# Interface chemistry of a minibinder against an Aeromonas NUMOD-like domain protein

The target was the DNA endonuclease I-HmuI-like NUMOD-like domain-containing protein from Aeromonas.

Target sequence: MSIVQDVAAWVHARPDGAISADVAAAFSLSTTRASMVIGSIQREPRFSTRLEYAQGMDAAGRAITVRRIYVDTVAPSQWECKPVLGTYCRDNRTVRFDSIRQASLVGGFIGDCIRRCLRGEQKHHRGYRWVAAATEQNS

Starting binder sequence: MRRYRKLSPREQRIAHQAYELLFGGSPREQRRFVRRMARSPANREFLIEFLQSFLNQPGLLDAEERAFFRELRRELRQ

This is the structural model for those sequences.
Amino acid sequence: MSIVQDVAAWVHARPDGAISADVAAAFSLSTTRASMVIGSIQREPRFSTRLEYAQGMDAAGRAITVRRIYVDTVAPSQWECKPVLGTYCRDNRTVRFDSIRQASLVGGFIGDCIRRCLRGEQKHHRGYRWVAAATEQNS
Amino acid sequence: MRRYRKLSPREQRIAHQAYELLFGGSPREQRRFVRRMARSPANREFLIEFLQSFLNQPGLLDAEERAFFRELRRELRQ
Repeated sequence: MSIVQDVAAWVHARPDGAISADVAAAFSLSTTRASMVIGSIQREPRFSTRLEYAQGMDAAGRAITVRRIYVDTVAPSQWECKPVLGTYCRDNRTVRFDSIRQASLVGGFIGDCIRRCLRGEQKHHRGYRWVAAATEQNS
Repeated sequence: MRRYRKLSPREQRIAHQAYELLFGGSPREQRRFVRRMARSPANREFLIEFLQSFLNQPGLLDAEERAFFRELRRELRQ
């Protein structure tokens, strides 16, 4: 299920995990749908998760009960390992990364935006045009 | 900013069931769960607090979800 994978990856990136309200807001889901997705993530064997249940008070002193999920491991098969090339629109300088993951971790780019550029759904990301990089000339 | 206490193992089991059943369970499963919780004063009170915690947060529940939680709370208070 595509939404389950996307939410799991999003929660994985959050140091403080997520509650249903966070997921609902981030993915424009009802609280019911967000809660069902969290349950699906927790049940999915390829994700390593932790659940915490707590009761406390909001800033207005009203009681709240929360379920918080942390995603410690996300299956890596969802990440493209293909190299990418960014060309800066103003001066045509280039940056190359061995993968979208590397572009995100090292280059500070948003991997999903690069994917949209590669699919033709978005023209630019952070001033760069993004394409799949050619393989090296050794082939 | 928010202060939380961790729930006891019993409270965690109830909260887990509430999340699984009240958000996505069938109406029959939901009624069975609520009737089961209502048999114990401690469980009844915990479930009322659970429902109230969602009702207390503005914009958290849509209109249908809010109406459903209010109905369950009313039923538990009888």

Nothing was measured in a laboratory: every structure and outcome was a computational prediction.

## The T31 and T32 patch and the binder's fourth helix

Round 1 swapped L to R at position 60 of the binder, which on its own appeared to disfavor predicted binding. The loop residue L60 had rested against target A21 and hydrogen bonded through its backbone to target T31. The variant could not be placed reliably, perhaps because a long, charged side chain suited this small-residue surface poorly.

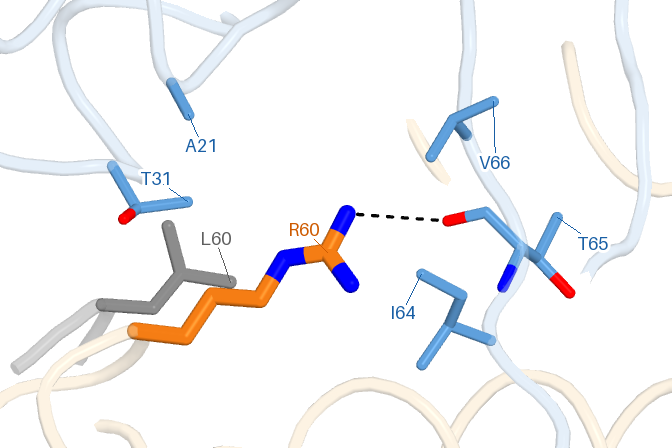
L to R at position 60 near target A21 and T31, with the old side chain gray, the new one orange and target residues blue. Dashes in these pictures mark polar contacts in a single prediction; the text goes by what most predictions agree on, which may be fewer bonds.

Carrying R to L at position 73, the binder of round 2 was predicted to attach less firmly. R73, in the fourth helix, had made no lasting contact with the target, so the contacts did not explain why the binding mode became uncertain.

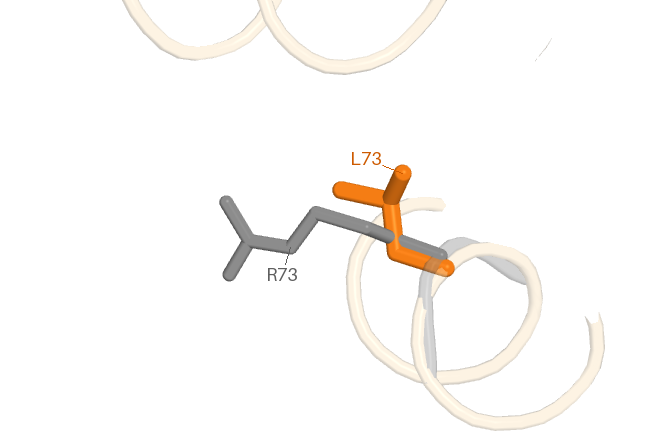
R to L at position 73, overlaid on the earlier pose, with no target residue close enough to draw.

With E to D at position 65, in round 3, modelled binding was probably compromised. Binder E65, also in the fourth helix, had hydrogen bonded to both the backbone and side chain of target T32. No dependable complex emerged with aspartate, which keeps the charge but is shorter, suggesting that reach mattered.

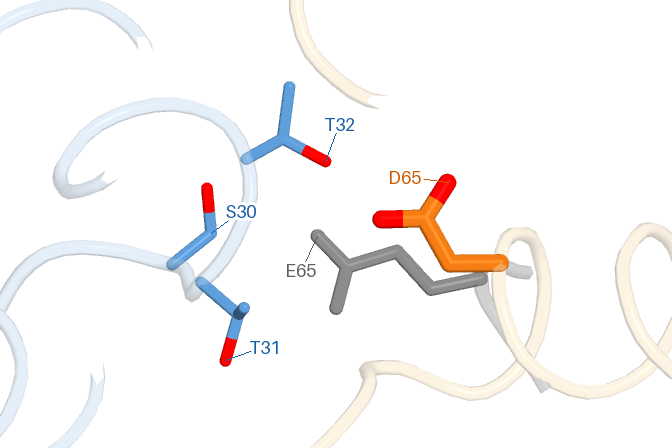
E to D at position 65, overlaid on the earlier pose beside target S30, T31 and T32.

For L to Y at position 60, in round 4, the takeaway was that predicted binding deteriorated. The binder's placement was again doubtful. Since tyrosine is uncharged, size or shape near target A21 and T31 offered a better common explanation than charge.

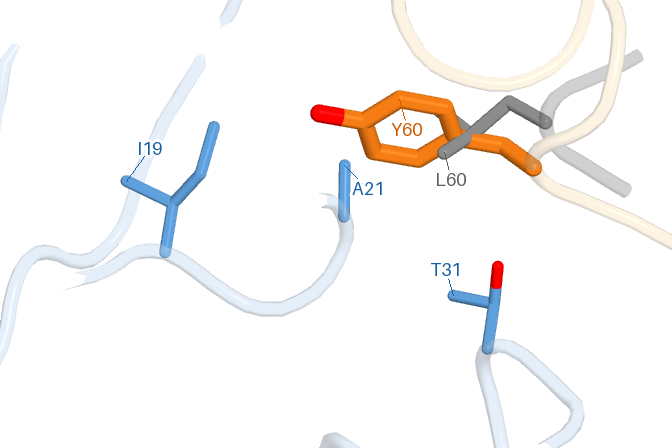
L to Y at position 60, overlaid on the earlier pose beside target I19, A21 and T31.

## The target's strands and neighbouring helix

Taken alone, R to N at position 3, in round 5, appeared neutral for predicted binding. In the binder's N-terminal loop, R3 had only grazed target Q55, G56 and M57, and asparagine still brushed the first two. Binder E49 gained a hydrogen bond to target Q55 without evident benefit, and the swap was not kept.

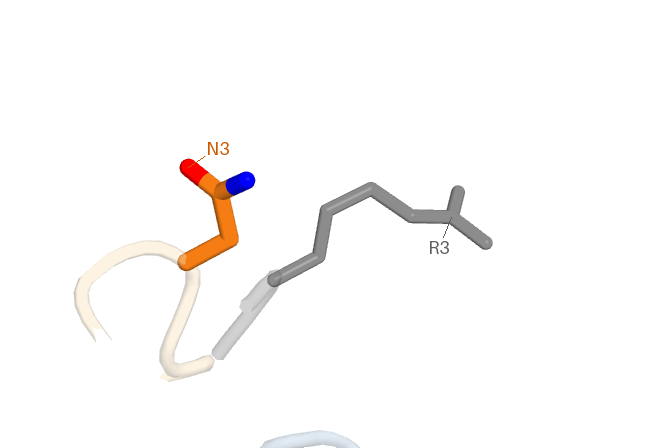
R to N at position 3, with no target residue close enough to draw.

Carrying E to V at position 20, the binder of round 6 was expected to hold less firmly. From the first helix, E20 had formed salt bridges with target R43 and R67. Valine cannot pair with these positive charges, which plausibly explained the lack of a well-defined complex.

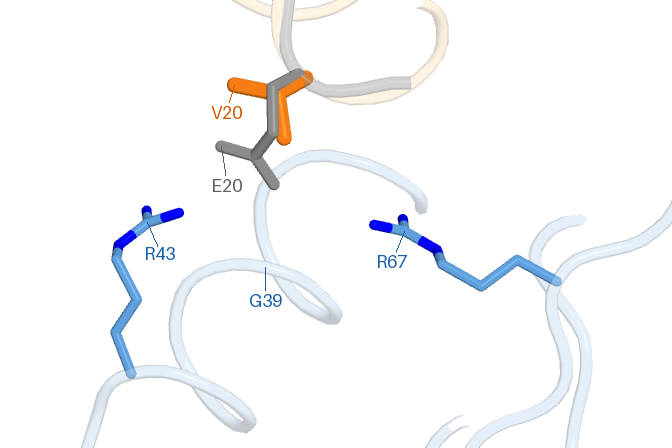
E to V at position 20, overlaid on the earlier pose beside target G39, R43 and R67.

With K to H at position 6, in round 7, computed binding was likely impaired. Binder K6, a loop residue, had only skimmed target Y53, so its contacts gave little reason for the variant's uncertain placement.

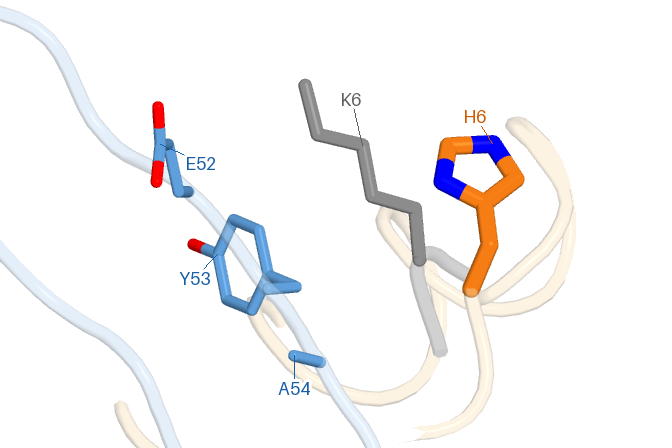
K to H at position 6, overlaid on the earlier pose beside target E52, Y53 and A54.

The verdict on F to I at position 23, in round 8, was weaker predicted binding. From a binder loop, F23 had lain against T31, T32 and S35 on a target helix. Isoleucine gave no trustworthy arrangement, suggesting that the broad, flat ring supplied something that hydrophobicity alone did not.

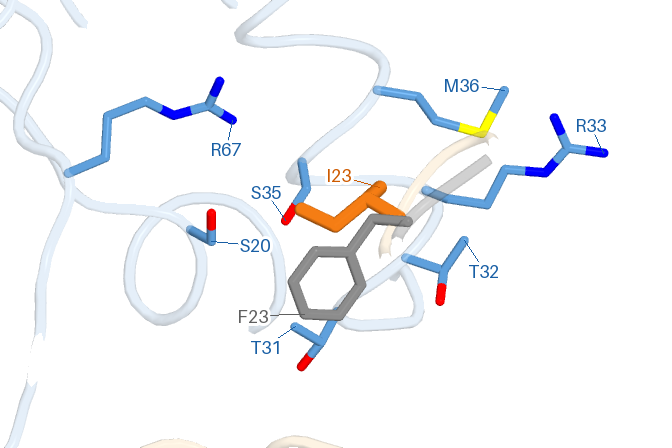
F to I at position 23, overlaid on the earlier pose beside target T31, T32, S35 and M36.

## The binder's helices and loops around T31 and T65

By itself, E to V at position 65, in round 9, appeared to disfavor modelled binding. A valine side chain cannot hydrogen bond to target T32, and the complex was poorly defined, as with aspartate. The starting sequence remained the best design so far.

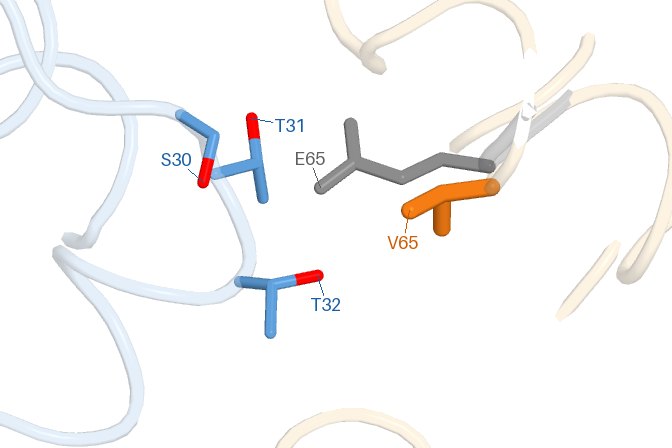
E to V at position 65, overlaid on the earlier pose beside target S30, T31 and T32.

Bearing F to H at position 54, the binder of round 10 was predicted to attach more firmly. In the third helix, F54 had pressed against target T31, whereas histidine only grazed target T65. Binder E49 gained a hydrogen bond to target Q55, but that had not visibly helped in round 5. A smaller, more polar ring may have suited these threonines, although the contacts left the gain unexplained. The swap was carried forward.

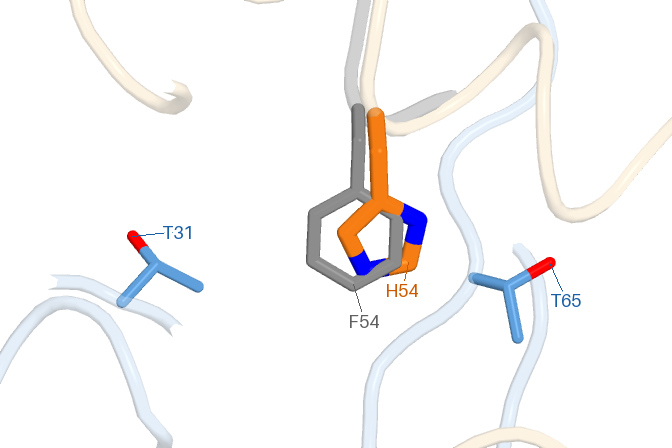
F to H at position 54, with target T31 and T65.

When round 11 added L to R at position 60 to this design, predicted binding was severely compromised. Binder L60 had retained its backbone hydrogen bond to target T31, but with arginine no reliable binding mode was found.

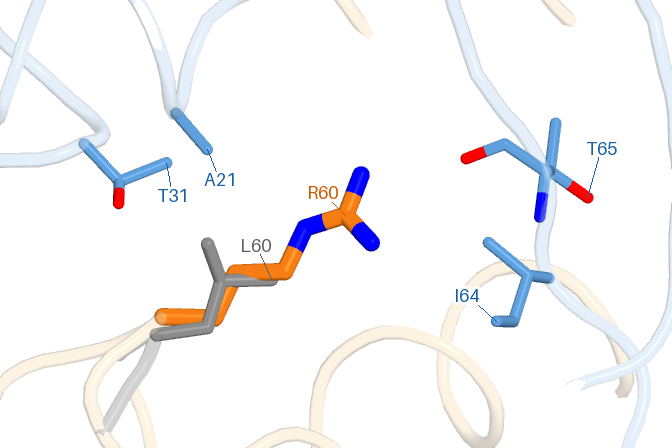
L to R at position 60, overlaid on the earlier pose beside target A21, T31, I64 and T65.

Round 12 combined Y to F at position 19 with E to V at position 65, and the takeaway was poorer predicted binding. In the binder's first helix, F19 still covered target Y53, V66 and R67 but lacked tyrosine's hydrogen bonds to the backbone of target T65 and R67. Binder V65 scarcely reached target T32, and binder L61 lost contact with target T31, although binder Q57 engaged target D58. Round 9 made valine the likelier cause, but this pair could not settle the matter. Neither swap was kept.

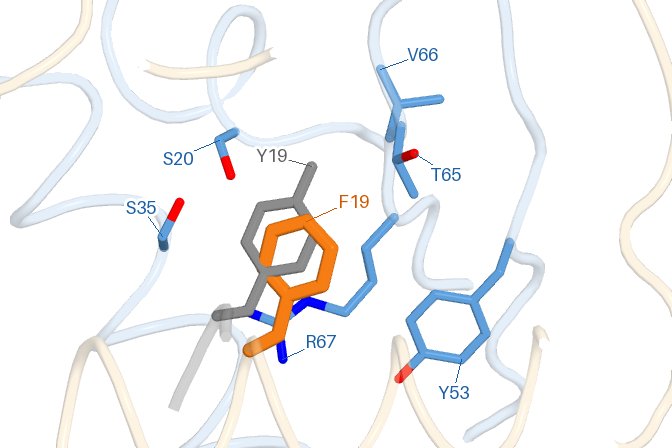
Y to F at position 19, with target Y53, T65, V66 and R67.

## The N-terminal loop along the E52 to G56 strand

Taken together, Y to L at position 4 and E to I at position 65, in round 13, appeared to disfavor predicted binding strongly. Binder Y4 had spread across target A54, Q55, G56 and V66, while binder E65 had held target T32. The variant could not be positioned with confidence, and either loss might have contributed.

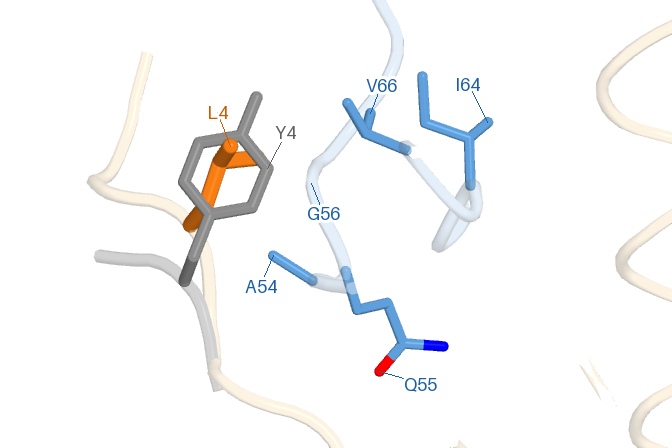
Y to L at position 4, with target A54, Q55, G56 and V66.

Carrying K to L at position 6, the binder of round 14 was expected to grip more firmly. Where lysine had brushed target Y53, leucine settled against target E52, possibly along the nonpolar stem of its side chain. Because histidine had fared worse here, aliphatic packing seemed a better explanation than removal of charge. L6 joined H54 in the best design so far.

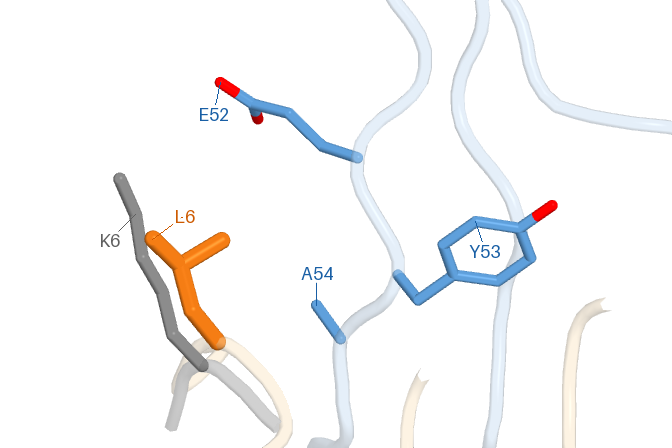
K to L at position 6, with target E52, Y53 and A54.

With Y to R at position 4 and A to G at position 15, in round 15, modelled binding was greatly impaired. Binder R4 formed a salt bridge with target E52, but gave up packing against target Q55, G56 and V66 and approached the like-charged target R68. In the binder's first helix, G15 hardly reached target Y53, and Y19 lost contact with that ring too. Repulsion, lost packing and glycine's tendency to loosen helices were all plausible causes.

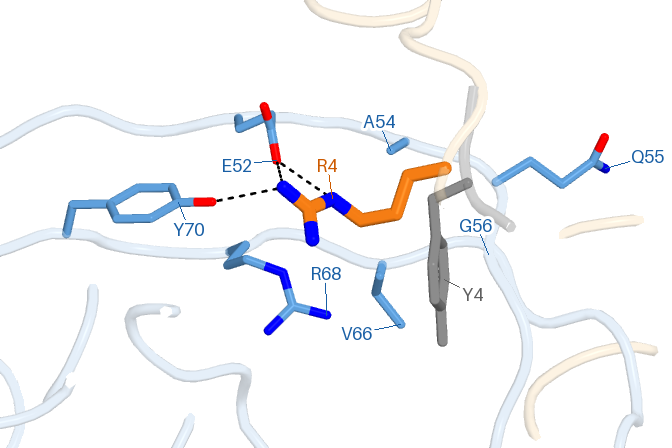
Y to R at position 4, with target E52, A54, Q55 and R68.

## The loop at T31 and the helix facing Y53

For L to R at position 60, made in round 16 on the design carrying L6 and H54, the conclusion was that predicted binding deteriorated sharply. Leucine had touched target A21 and hydrogen bonded through its backbone to target T31, whereas arginine again left the complex ill defined.

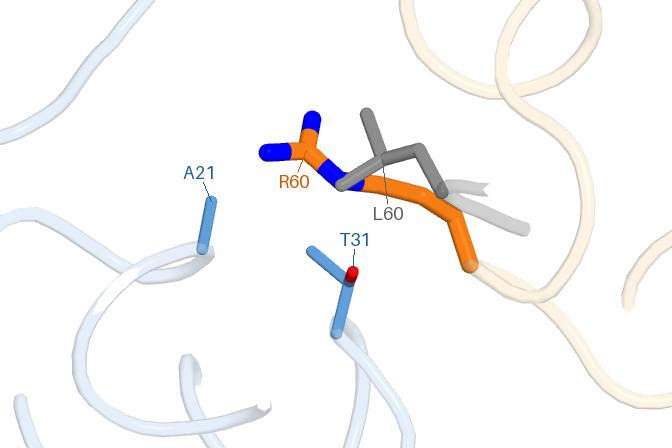
L to R at position 60, with target A21 and T31.

On its own, Y to F at position 19, in round 17, appeared neutral for computed binding. The ring stayed against target Y53, V66 and R67, and binder R2 gained a hydrogen bond to the backbone of target M57. The hydroxyl's lost bonds to target T65 and R67 therefore seemed dispensable or compensated. The best design so far was unchanged.

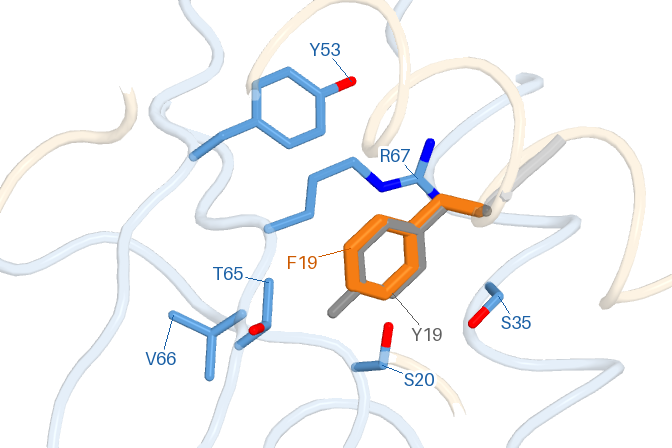
Y to F at position 19, beside target Y53, T65, V66 and R67.

Carrying both Q to S at position 12 and Y to F at position 19, the binder of round 18 was predicted to attach more firmly. Both first-helix positions still lay against target Y53, and F19 also packed against target T65. Binder Y4 gained a hydrogen bond to target E52 while leaving target V66, binder P58 replaced N56 in packing against target R62, and binder E49 released target Q55. Comparison with round 17 pointed to serine, at least alongside F19, perhaps because its smaller size let the interface resettle. Both swaps were kept.

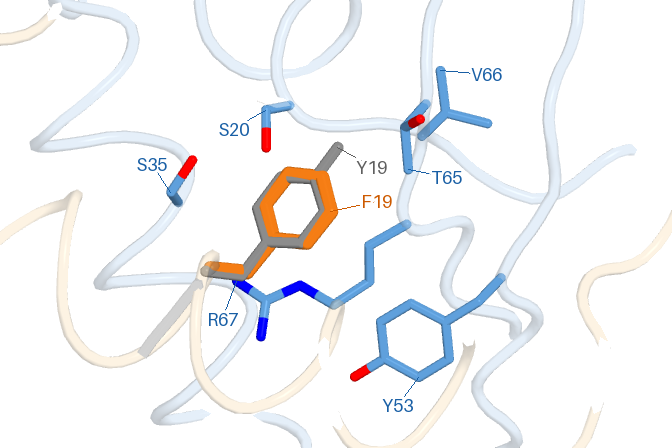
Y to F at position 19, among target S35, Y53, T65, V66 and R67.

With L to R at position 60 added in round 19, predicted binding was heavily compromised. The backbone hydrogen bond to target T31 survived, but binder F23 and L61 lost their packing against that threonine, and binder P58 left target R62. This suggested that a larger side chain disturbed the neighbouring contacts, consistent with the earlier arginine and tyrosine variants.

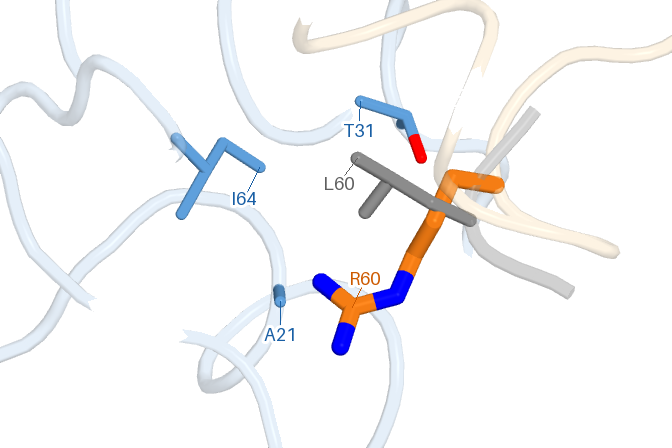
L to R at position 60, with target A21, T31 and I64.

## The interface as a whole

The best design overall came from round 18 and was predicted to bind far better than the start, with a confidently modelled interface. It carried K to L at position 6, Q to S at position 12, Y to F at position 19 and F to H at position 54.

Final binder sequence: MRRYRLLSPRESRIAHQAFELLFGGSPREQRRFVRRMARSPANREFLIEFLQSHLNQPGLLDAEERAFFRELRRELRQ

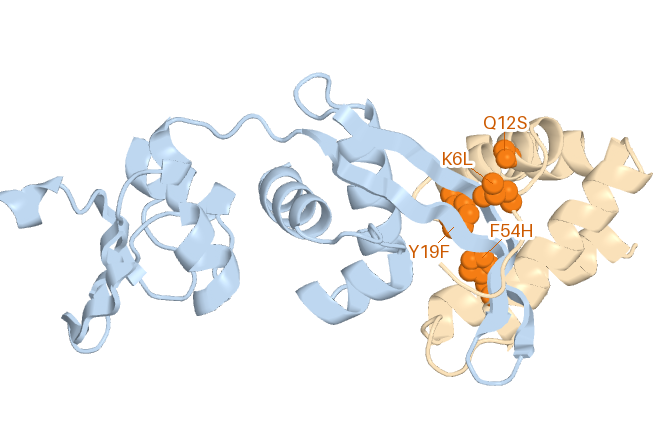
The final complex, with the target pale blue, the binder pale orange and side chains that differ from the start as orange spheres.

The predictions favored a binder whose N-terminal loop paired, backbone to backbone, with target Y53, Q55 and M57, presenting tyrosine at position 4 and leucine at 6 to target E52. Around target Y53, the favored design had small residues at binder positions 12 and 15, a hydrogen-bonding histidine at 16 that was never varied, and an aromatic ring at 19 that needed no hydroxyl. Glutamate was preferred at binder position 20, facing target R43 and R67, and at 65, reaching target T32. Phenylalanine at 23 and leucine at 60 suited the surface around target T31, and histidine at 54, finally against target I64, outperformed phenylalanine.

The predictions disfavored arginine or tyrosine at binder position 60, shorter or nonpolar residues at 65, valine at 20 and isoleucine at 23, as well as histidine at 6 and leucine at 73, for reasons the contacts did not reveal. Replacing binder Y4 or A15 also looked unfavorable, although that evidence came only from paired swaps.